# Side-chain substitutions in a nanobody against a HicA-family toxin

The target was an addiction module toxin of the HicA family from unclassified Candidatus Rokubacteria, and the sequence used may represent one domain of the protein.

Target sequence: MTPRVPALKPQKVIRTFQNAGYILDHIEGSHYFFTHLRNPAIHFSVPHHSGEMKRSTLAKILKRAKLTLEEFLRHDP

Starting nanobody (VHH): EVQLVESGGGLVRAGGSLRLSCAASLRSPSLGIRVMGWFRQDPGKEREFVAAIGWSRGITSYPDSVKGRFTISKDNARNAVYLQMNNLKPEDTAVYYCAVIVTNRLTREKESYWGQGTQVTVSS

Modelled complex:
């Protein structure tokens, strides 16, 4: 049984992607844009708004990153 | 086409320091560097991300395993990046690969290129 993640603040999401080998390419407005050196076609942004990120938003980001939730959570600090 | 030349690896005792260098040669004026960085790999394992720097604004990225110990920097004039590795641990032993993402301004396509790797060995 996978425990429900109770809170996902944008800073933690960003840190987790960096641990997973995604590279912060640039920041534009409130969005942090990521790529991957092994697959530069991967491109996605993480919104950095106050408060917790919705699980549906994270799911869309993970799809663009080509990363499963299980793989993502392995890199949670 | 892009050619990467790495240097600076070697043998060092735990707690020591090394500085890796990587220079990129771009064969076409339409190519621009977008990101340069380093990965490392132990035999039989997948490559692990180590550090990257954005070419325009110098935004750096590190995983927790090296944060505070490793520092990436760049020299835009030489198309080069450097990795200062401090407080080295035996767990840092690996082949370190330089990598680059370039953009072709004419086609807008992005491509990645990798160096041959340089060995870093940290003895206890």
């Amino acid at each position: 049984m996978t425990p429900r993640v109770p809170a996902l603040k944008p800073q933690k999401v960003i840190r987790t992607f960096q641990n997973a080998g995604y590279i912060l390419d640039h920041i534009e407005g409130s969005h942090y844009f990521f790529t991957h050196l092994r697959n530069p076609a991967i491109h996605f942004s993480v919104p950095h708004h106050s408060g917790e990120m919705k699980r549906s938003t994270l799911a869309k980001i993970l799809k663009r990153a080509k990363l499963t939730l299980e793989e993502f959570l392995r890199h949670d600090p | 086409e892009v050619q990467l030349v790495e240097s600076g690896g070697g043998l060092v005792r735990a707690g020591g320091s090394l500085r890796l260098s990587c220079a990129a040669s771009l064969r076409s004026p339409s190519l621009g560097i977008r990101v340069m960085g380093w990965f490392r790999q132990d035999p039989g394992k997948e490559r692990e991300f180590v550090a990257a720097i954005g070419w325009s604004r110098g935004i750096t990225s590190y995983p927790d395993s090296v944060k505070g110990r490793f520092t990436i920097s760049k020299d835009n004039a030489r198309n080069a990046v450097y990795l200062q590795m401090n407080n080295l641990k035996p767990e840092d032993t690996a082949v370190y690969y330089c990598a680059v993402i370039v953009t072709n301004r004419l086609t807008r396509e992005k491509e990645s290129y990798w160096g041959q790797g340089t060995q870093v060995t940290v003895s206890s």

Residues are numbered sequentially along each chain, without an antibody numbering scheme. The site on the target included a strand running from I23 to I27, a helix bearing R15, Q18 and N19, and a second strand, bearing T35, that led into a loop with L37, R38 and P40.

Every structure and binding outcome here was computed, with no experimental measurement behind it. Each variant was made from, and compared with, the best design up to that point, called the reference. The starting nanobody was the first reference, and all substitutions were in the binder.

## 1. S61Q+A99V

For S61Q+A99V, the model expected binding to fall. In the reference, CDR2 residue S61 lay against target I23 and hydrogen-bonded to the backbone of target L24, while CDR3 residue A99 touched target L37. The variant could not be placed reliably on the target. Both new side chains were larger, which suggested crowding, but neither could be blamed individually.

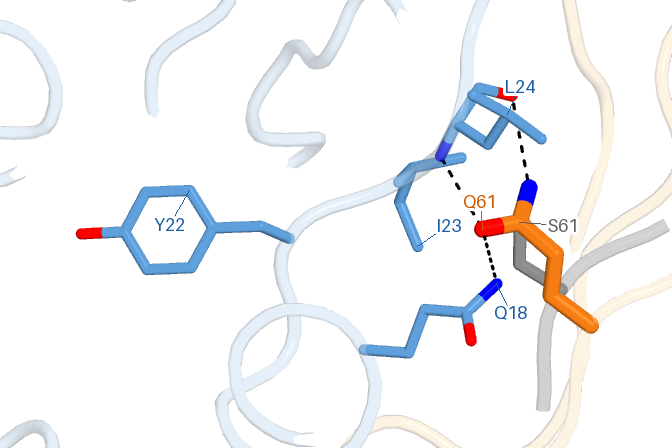
S61Q near target Q18, I23 and L24, with the old side chain in gray, the new one in orange and target residues in blue. Dashes in these pictures mark polar contacts in a single prediction; the description keeps to bonds found in a majority of the models.

## 2. G54A

The G54A variant was a keeper, predicted to bind the target better. Glycine at this CDR2 position had made no consistent contact, whereas alanine rested against target D25. The added methyl group probably filled a small gap, and it may also have made the backbone less flexible. G54A entered the reference.

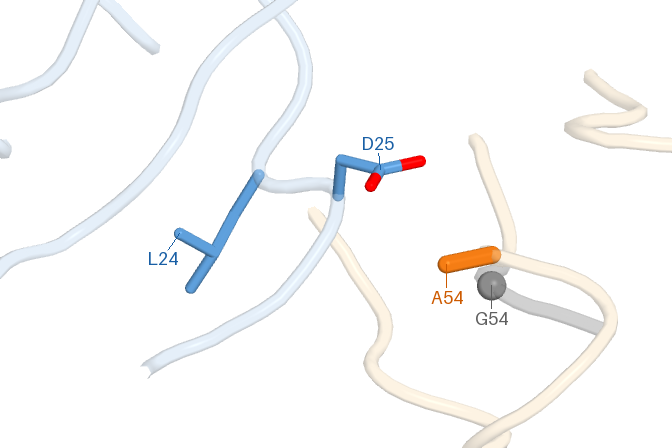
G54A beside target L24 and D25.

## 3. P29S

With P29S swapped in, the binder was predicted to bind about as well as the reference. Neither proline nor serine at this CDR1 position kept in contact with the target. Elsewhere, binder R57 lost its hydrogen bond to the backbone of target I27, and binder W114 lost contact with target L37, at no evident cost. Proline stayed.

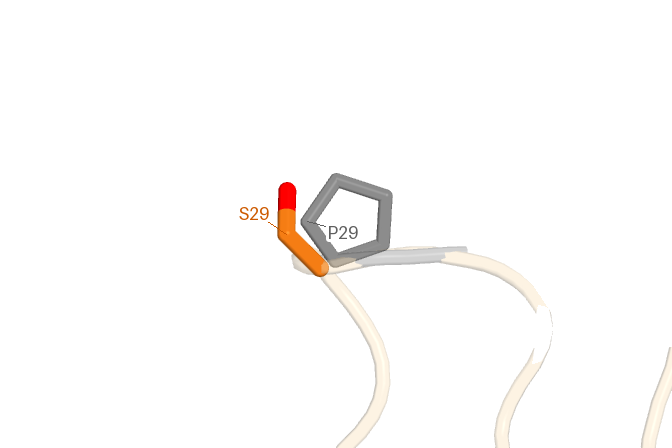
P29S, with no target residue near enough to be drawn.

## 4. I59L

I59L was flagged for a predicted gain in affinity. Isoleucine in CDR2 had contacted target L24 and H26; leucine kept both and also reached I27. The two side chains are isomers, but leucine branches farther from the backbone, a shape that seemed to cover this strand better. The gain came even though binder R57 lost its hydrogen bond to the target I27 backbone. The reference now carried G54A+I59L.

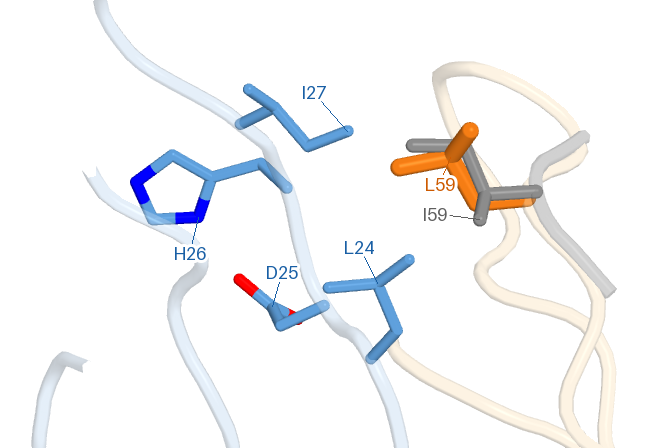
I59L alongside target L24, D25, H26 and I27.

## 5. S61G+A99L

For S61G+A99L, the model expected binding to fall sharply. Glycine gave up both the contact with target I23 and the hydrogen bond to target L24, while binder L99 still met target L37. Other contacts shifted too: binder F49 traded target I23 for L37, and binder S112 lost its bond to the L37 backbone. Removing the serine anchor, adding bulk at 99, or both could have unsettled the interface.

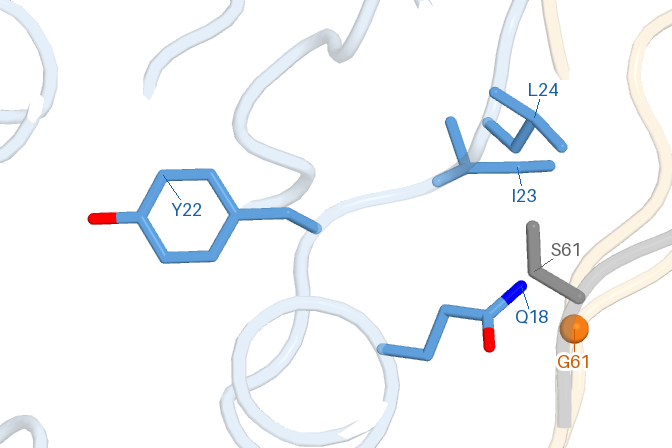
S61G with target Q18, Y22, I23 and L24.

## 6. A52R+V100A

The A52R+V100A variant was dropped, being predicted to bind far worse. In the reference, A52 in CDR2 sat against target I23, and V100 in CDR3 only grazed target L37. No trustworthy bound arrangement emerged for the variant. A long, charged arginine seemed a poor match for a close hydrophobic contact, although this pair alone could not separate the two effects.

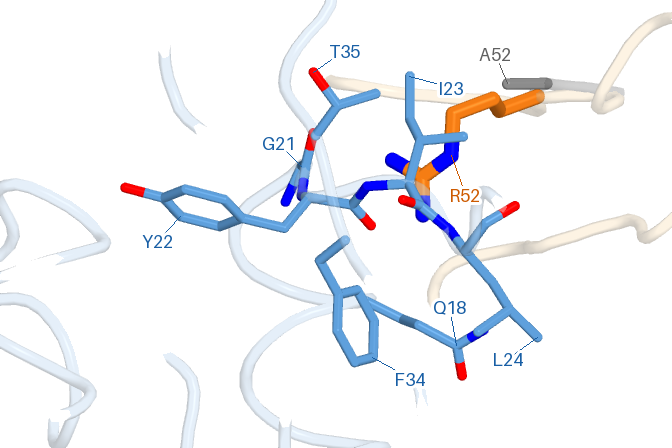
A52R laid onto the earlier design's pose, near target residues including G21, Y22, I23 and L24.

## 7. S112T

Swapping in S112T left predicted binding about level with the reference. Threonine preserved the hydrogen bond from this CDR3 position to the backbone of target L37, while its packing moved from target P40 to L37. The hydroxyl shared by the two residues was probably what mattered, with the extra methyl merely tolerated. Serine was retained.

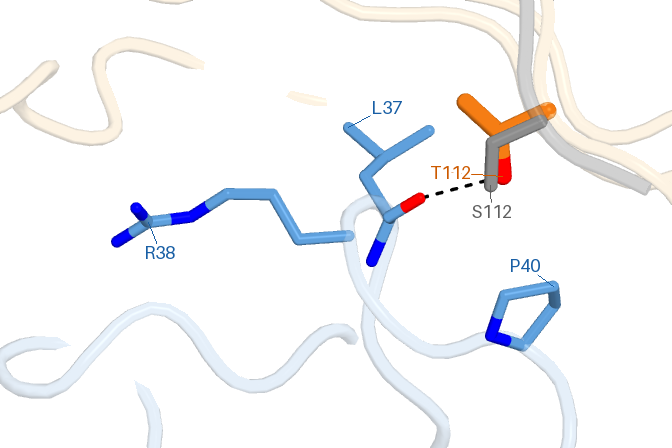
S112T beside target L37, R38 and P40.

## 8. S61Y+S112Q

S61Y+S112Q was flagged for a large predicted loss of affinity. Each serine had hydrogen-bonded to the target backbone, S61 at L24 and S112 at L37. The modelled complex was too uncertain to assign new contacts. Serine must sit close to its partner to make such a bond, so longer replacements plausibly did not fit at one or both positions.

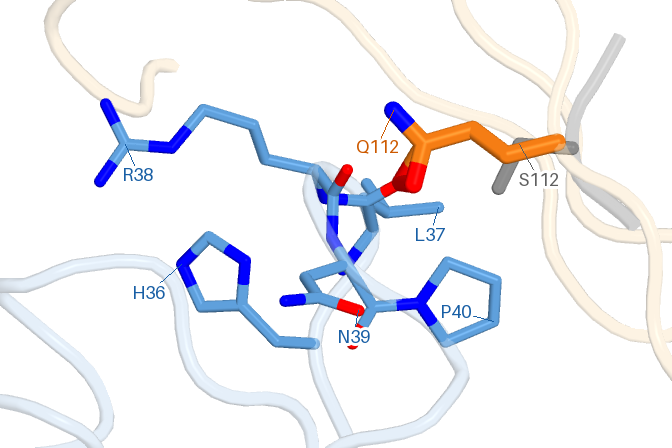
S112Q against the target stretch from H36 to P40.

## 9. L59A

For L59A, the model expected binding to weaken. Alanine still touched target L24 but no longer reached H26 or I27. Binder R57 regained its hydrogen bond to the target I27 backbone, yet that did not make up the difference. As in variant 4, covering the strand appeared to be worth more than that bond.

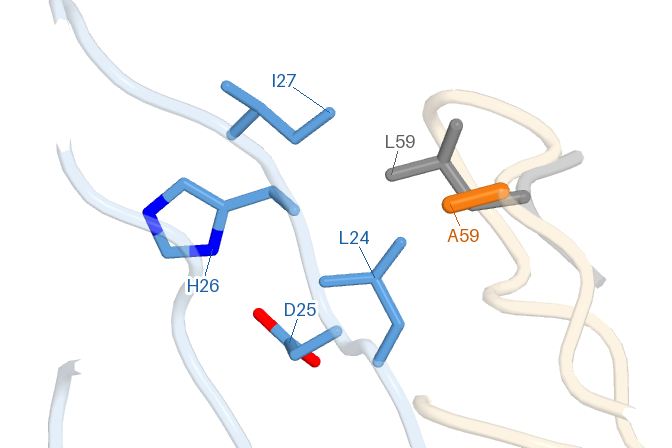
L59A with target L24, D25, H26 and I27.

## 10. A54K

The A54K variant was discarded, with much weaker binding predicted. Locally it looked attractive: lysine kept the contact with target D25, formed a salt bridge to it and hydrogen-bonded to its backbone. However, binder L59 lost its packing against target H26, as did binder S61 against target I23. Accommodating the long side chain may have disturbed the rest of CDR2, a reminder to judge a new salt bridge together with its surroundings.

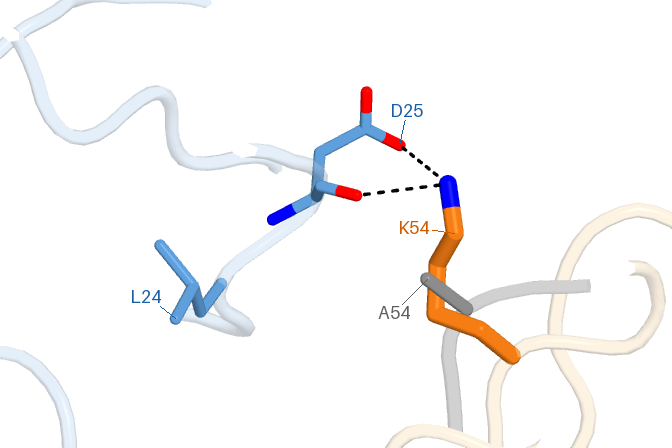
A54K next to target L24 and D25.

## 11. S61Y

With S61Y swapped in, the nanobody ended up a far weaker binder in the prediction. Serine had fitted against target I23 and the L24 backbone, whereas the tyrosine variant had no dependable placement. The aromatic ring was probably too large. This substitution was thus sufficient for a loss like that of variant 8, leaving the effect of S112Q unknown.

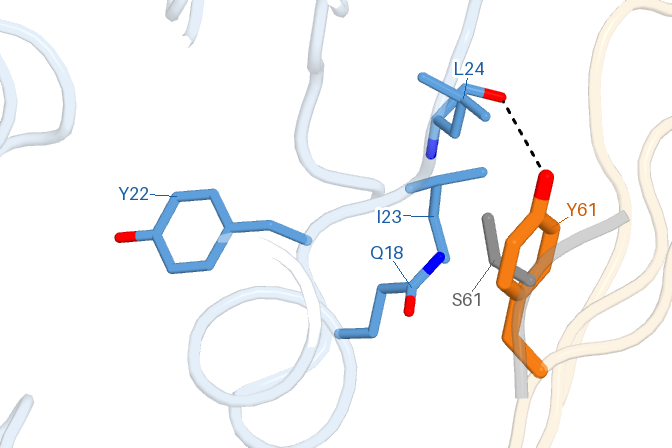
S61Y among target Q18, Y22, I23 and L24.

## 12. A52L

A52L was flagged for a steep drop in computed affinity. Alanine had touched target I23, and with leucine the model could not settle on a bound structure. Leucine is chemically a natural partner for isoleucine, so size was the likelier problem: there seemed to be room for little more than a methyl group.

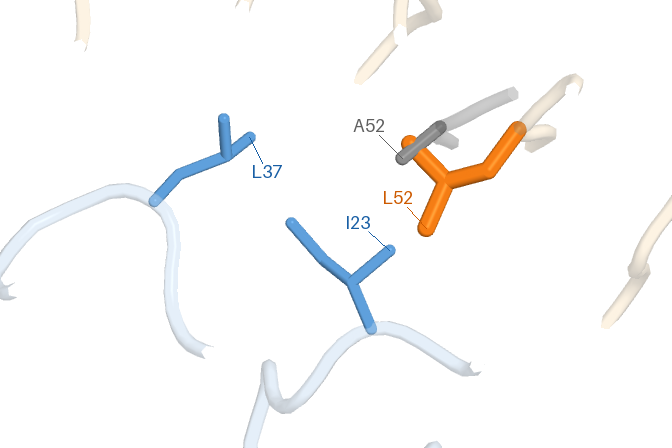
A52L with target I23 and L37.

## 13. I101V+S112D

For I101V+S112D, the model expected binding to fall a long way. Valine in CDR3 kept isoleucine's contacts with target L37 and P40. Aspartate only brushed those residues and lost serine's hydrogen bond to the L37 backbone. A charged carboxylate cannot donate a hydrogen bond as a hydroxyl can, which made S112D the more natural suspect, though neither substitution was tested alone.

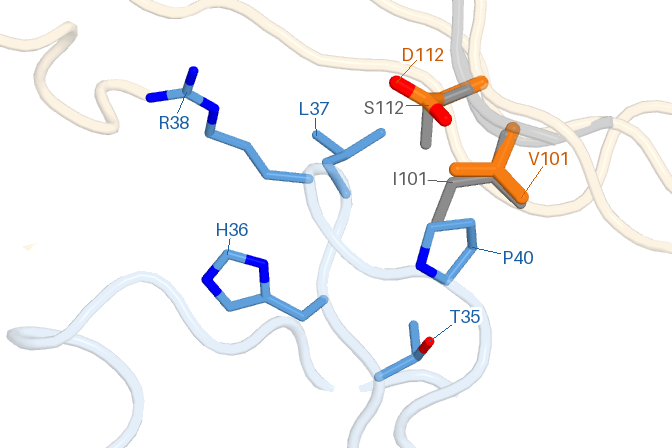
I101V+S112D near target T35, L37, R38 and P40.

## 14. L59T

The L59T variant was set aside, predicted to bind much worse. Threonine kept only target L24, giving up H26 and I27, and binder S61 no longer rested against target I23. A short, polar side chain branching close to the backbone apparently could not span the strand. Its polarity or the disturbance at S61 might explain why it fared worse than alanine.

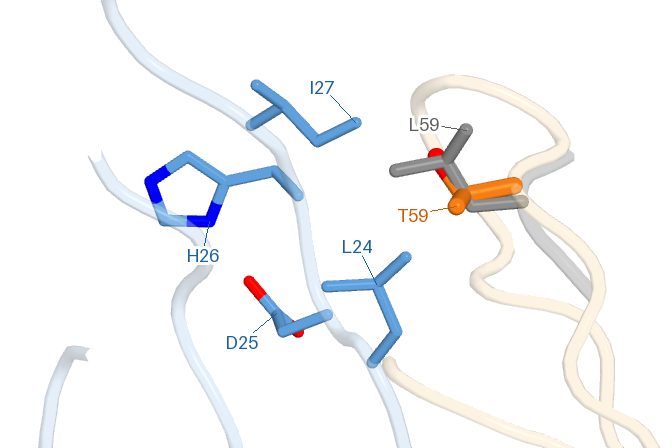
L59T along the target strand from L24 to I27.

## 15. I101K

Swapping in I101K gave a binder predicted to roughly match the reference. Lysine lost isoleucine's contact with target L37 but stayed against P40, and it hydrogen-bonded to target T35 and the P40 backbone. Binder V35 also picked up a contact with target L37. The gains and losses seemed to cancel, suggesting that this position could accept a polar tip on a hydrocarbon stem. The reference kept isoleucine.

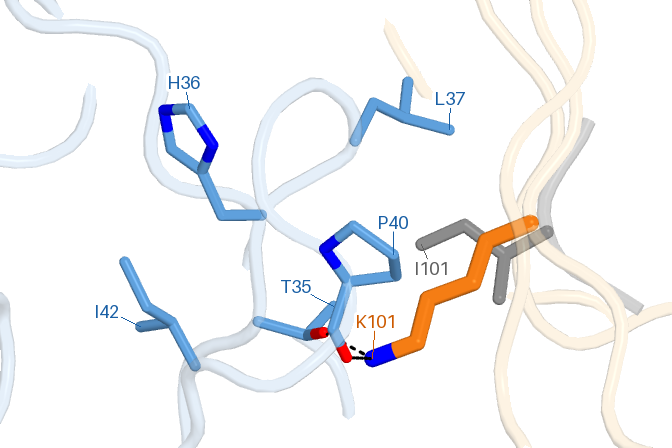
I101K near target T35, L37, P40 and I42.

## 16. A52R

A52R was flagged for a large loss of predicted affinity. Where alanine had sat against target I23, arginine left no credible complex to inspect. V100A was therefore not needed for a loss like that of variant 6. With both a charged and a hydrophobic replacement faring badly, limited space was the simplest explanation.

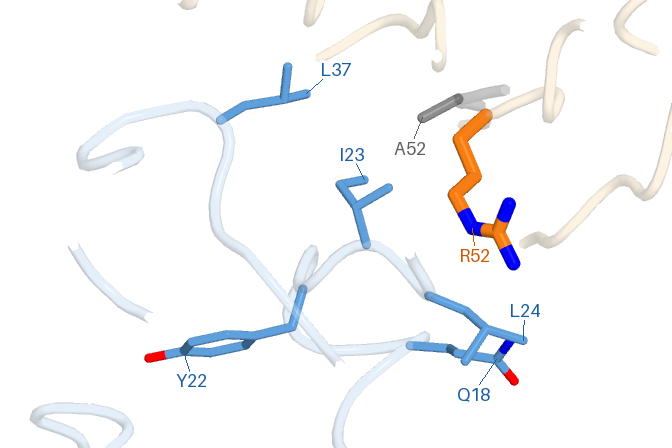
A52R with target Q18, Y22, I23, L24 and L37.

## 17. R34I

For R34I, the model expected binding to decline. Arginine in CDR1 had formed a salt bridge with target D25, which the shorter, uncharged isoleucine scarcely reached. Losing that charge pair was the probable cost. Set beside A54K, this suggested that the value of a positive charge near D25 depended on which binder position supplied it.

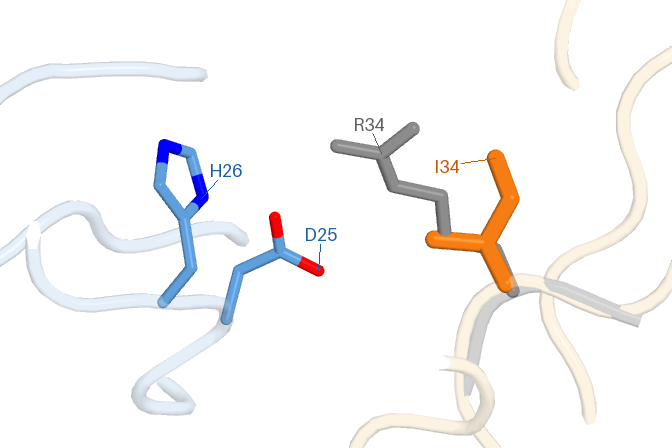
R34I beside target D25 and H26.

## 18. A99W+S112V

The A99W+S112V variant was dropped, with far poorer binding predicted. Tryptophan reached target I23 as well as L37, while valine touched target L37 and P40 but lacked serine's hydrogen bond. Binder K110 gained a salt bridge to target D25 and a hydrogen bond to target T35. In CDR2, however, A54 lost target D25, and S61 lost target I23 and L24. The bulky ring may have pushed CDR2 off the strand, though the two substitutions' effects could not be separated.

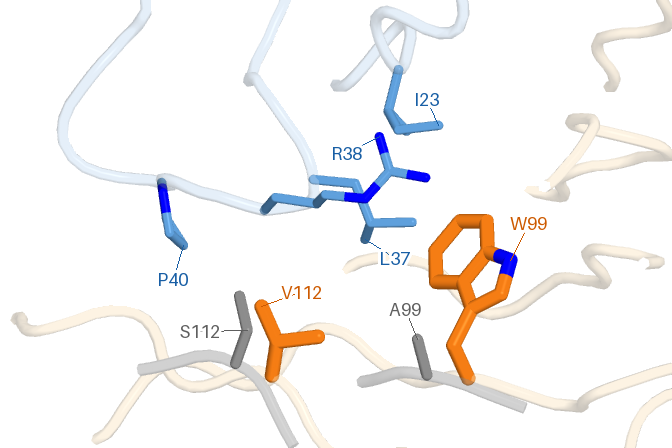
A99W+S112V with target I23, L37, R38 and P40.

## 19. I101L+E111K

With I101L+E111K swapped in, the nanobody became a stronger binder in the prediction. Leucine kept target P40 and exchanged L37 for T35, while binder residue 111 only skimmed P40 before and after. The backbone of binder R47 gained a hydrogen bond to target R38, and binder R57 recovered its bond to the target I27 backbone. A better fit at 101 was plausible, but the charge reversal at 111 could also have contributed. Both substitutions were carried forward.

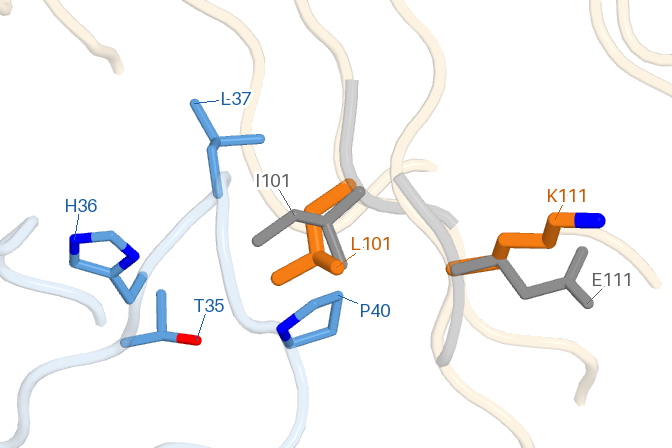
I101L+E111K near target T35, H36, L37 and P40.

## The resulting design

The best design overall carried G54A+I59L+I101L+E111K. It was predicted to bind far better than the starting nanobody, and its interface was modelled with confidence.

Final sequence: EVQLVESGGGLVRAGGSLRLSCAASLRSPSLGIRVMGWFRQDPGKEREFVAAIAWSRGLTSYPDSVKGRFTISKDNARNAVYLQMNNLKPEDTAVYYCAVLVTNRLTREKKSYWGQGTQVTVSS

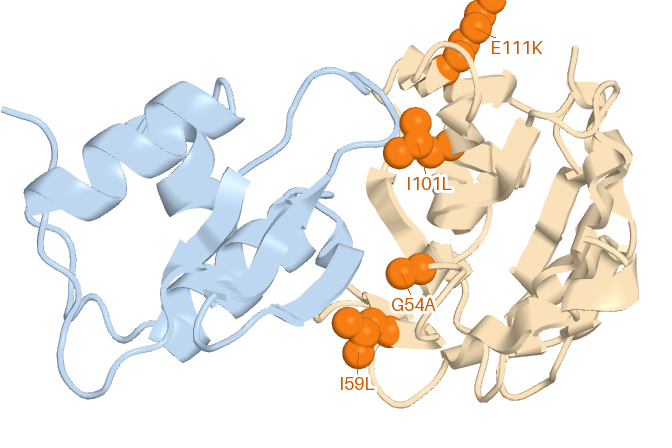
The whole final complex, with the target in pale blue, the binder in pale orange and side chains that differ from the start as orange spheres.

## What this target wants from a binder

Along the target's I23 to I27 strand, the predictions favored a close-fitting CDR2: alanine at 52 against I23, alanine at 54 against D25, leucine at 59 across L24, H26 and I27, and serine at 61 bonded to the L24 backbone. They also favored keeping binder R34 as the charged partner of target D25.

At the target's L37 to P40 loop, they favored a small hydroxyl-bearing residue at binder position 112, either serine or threonine. Alanine remained at 99, although larger residues were tried there only in pairs. Position 101 was more permissive, and did best as leucine accompanied by K111.

The framework also carried part of the modelled interface, though it was never varied. Binder F39, F49 and W114 between them covered target I23 and L37, and binder D64 engaged R15 and N19 on the target helix.

The predictions disfavored bulk at binder positions 52, 54 and 61, short side chains at 59, and combinations that removed the hydroxyl at 112. New salt bridges did not rescue variants that lost contacts along the strand, so the favored route was modest changes of shape that preserved the existing fit.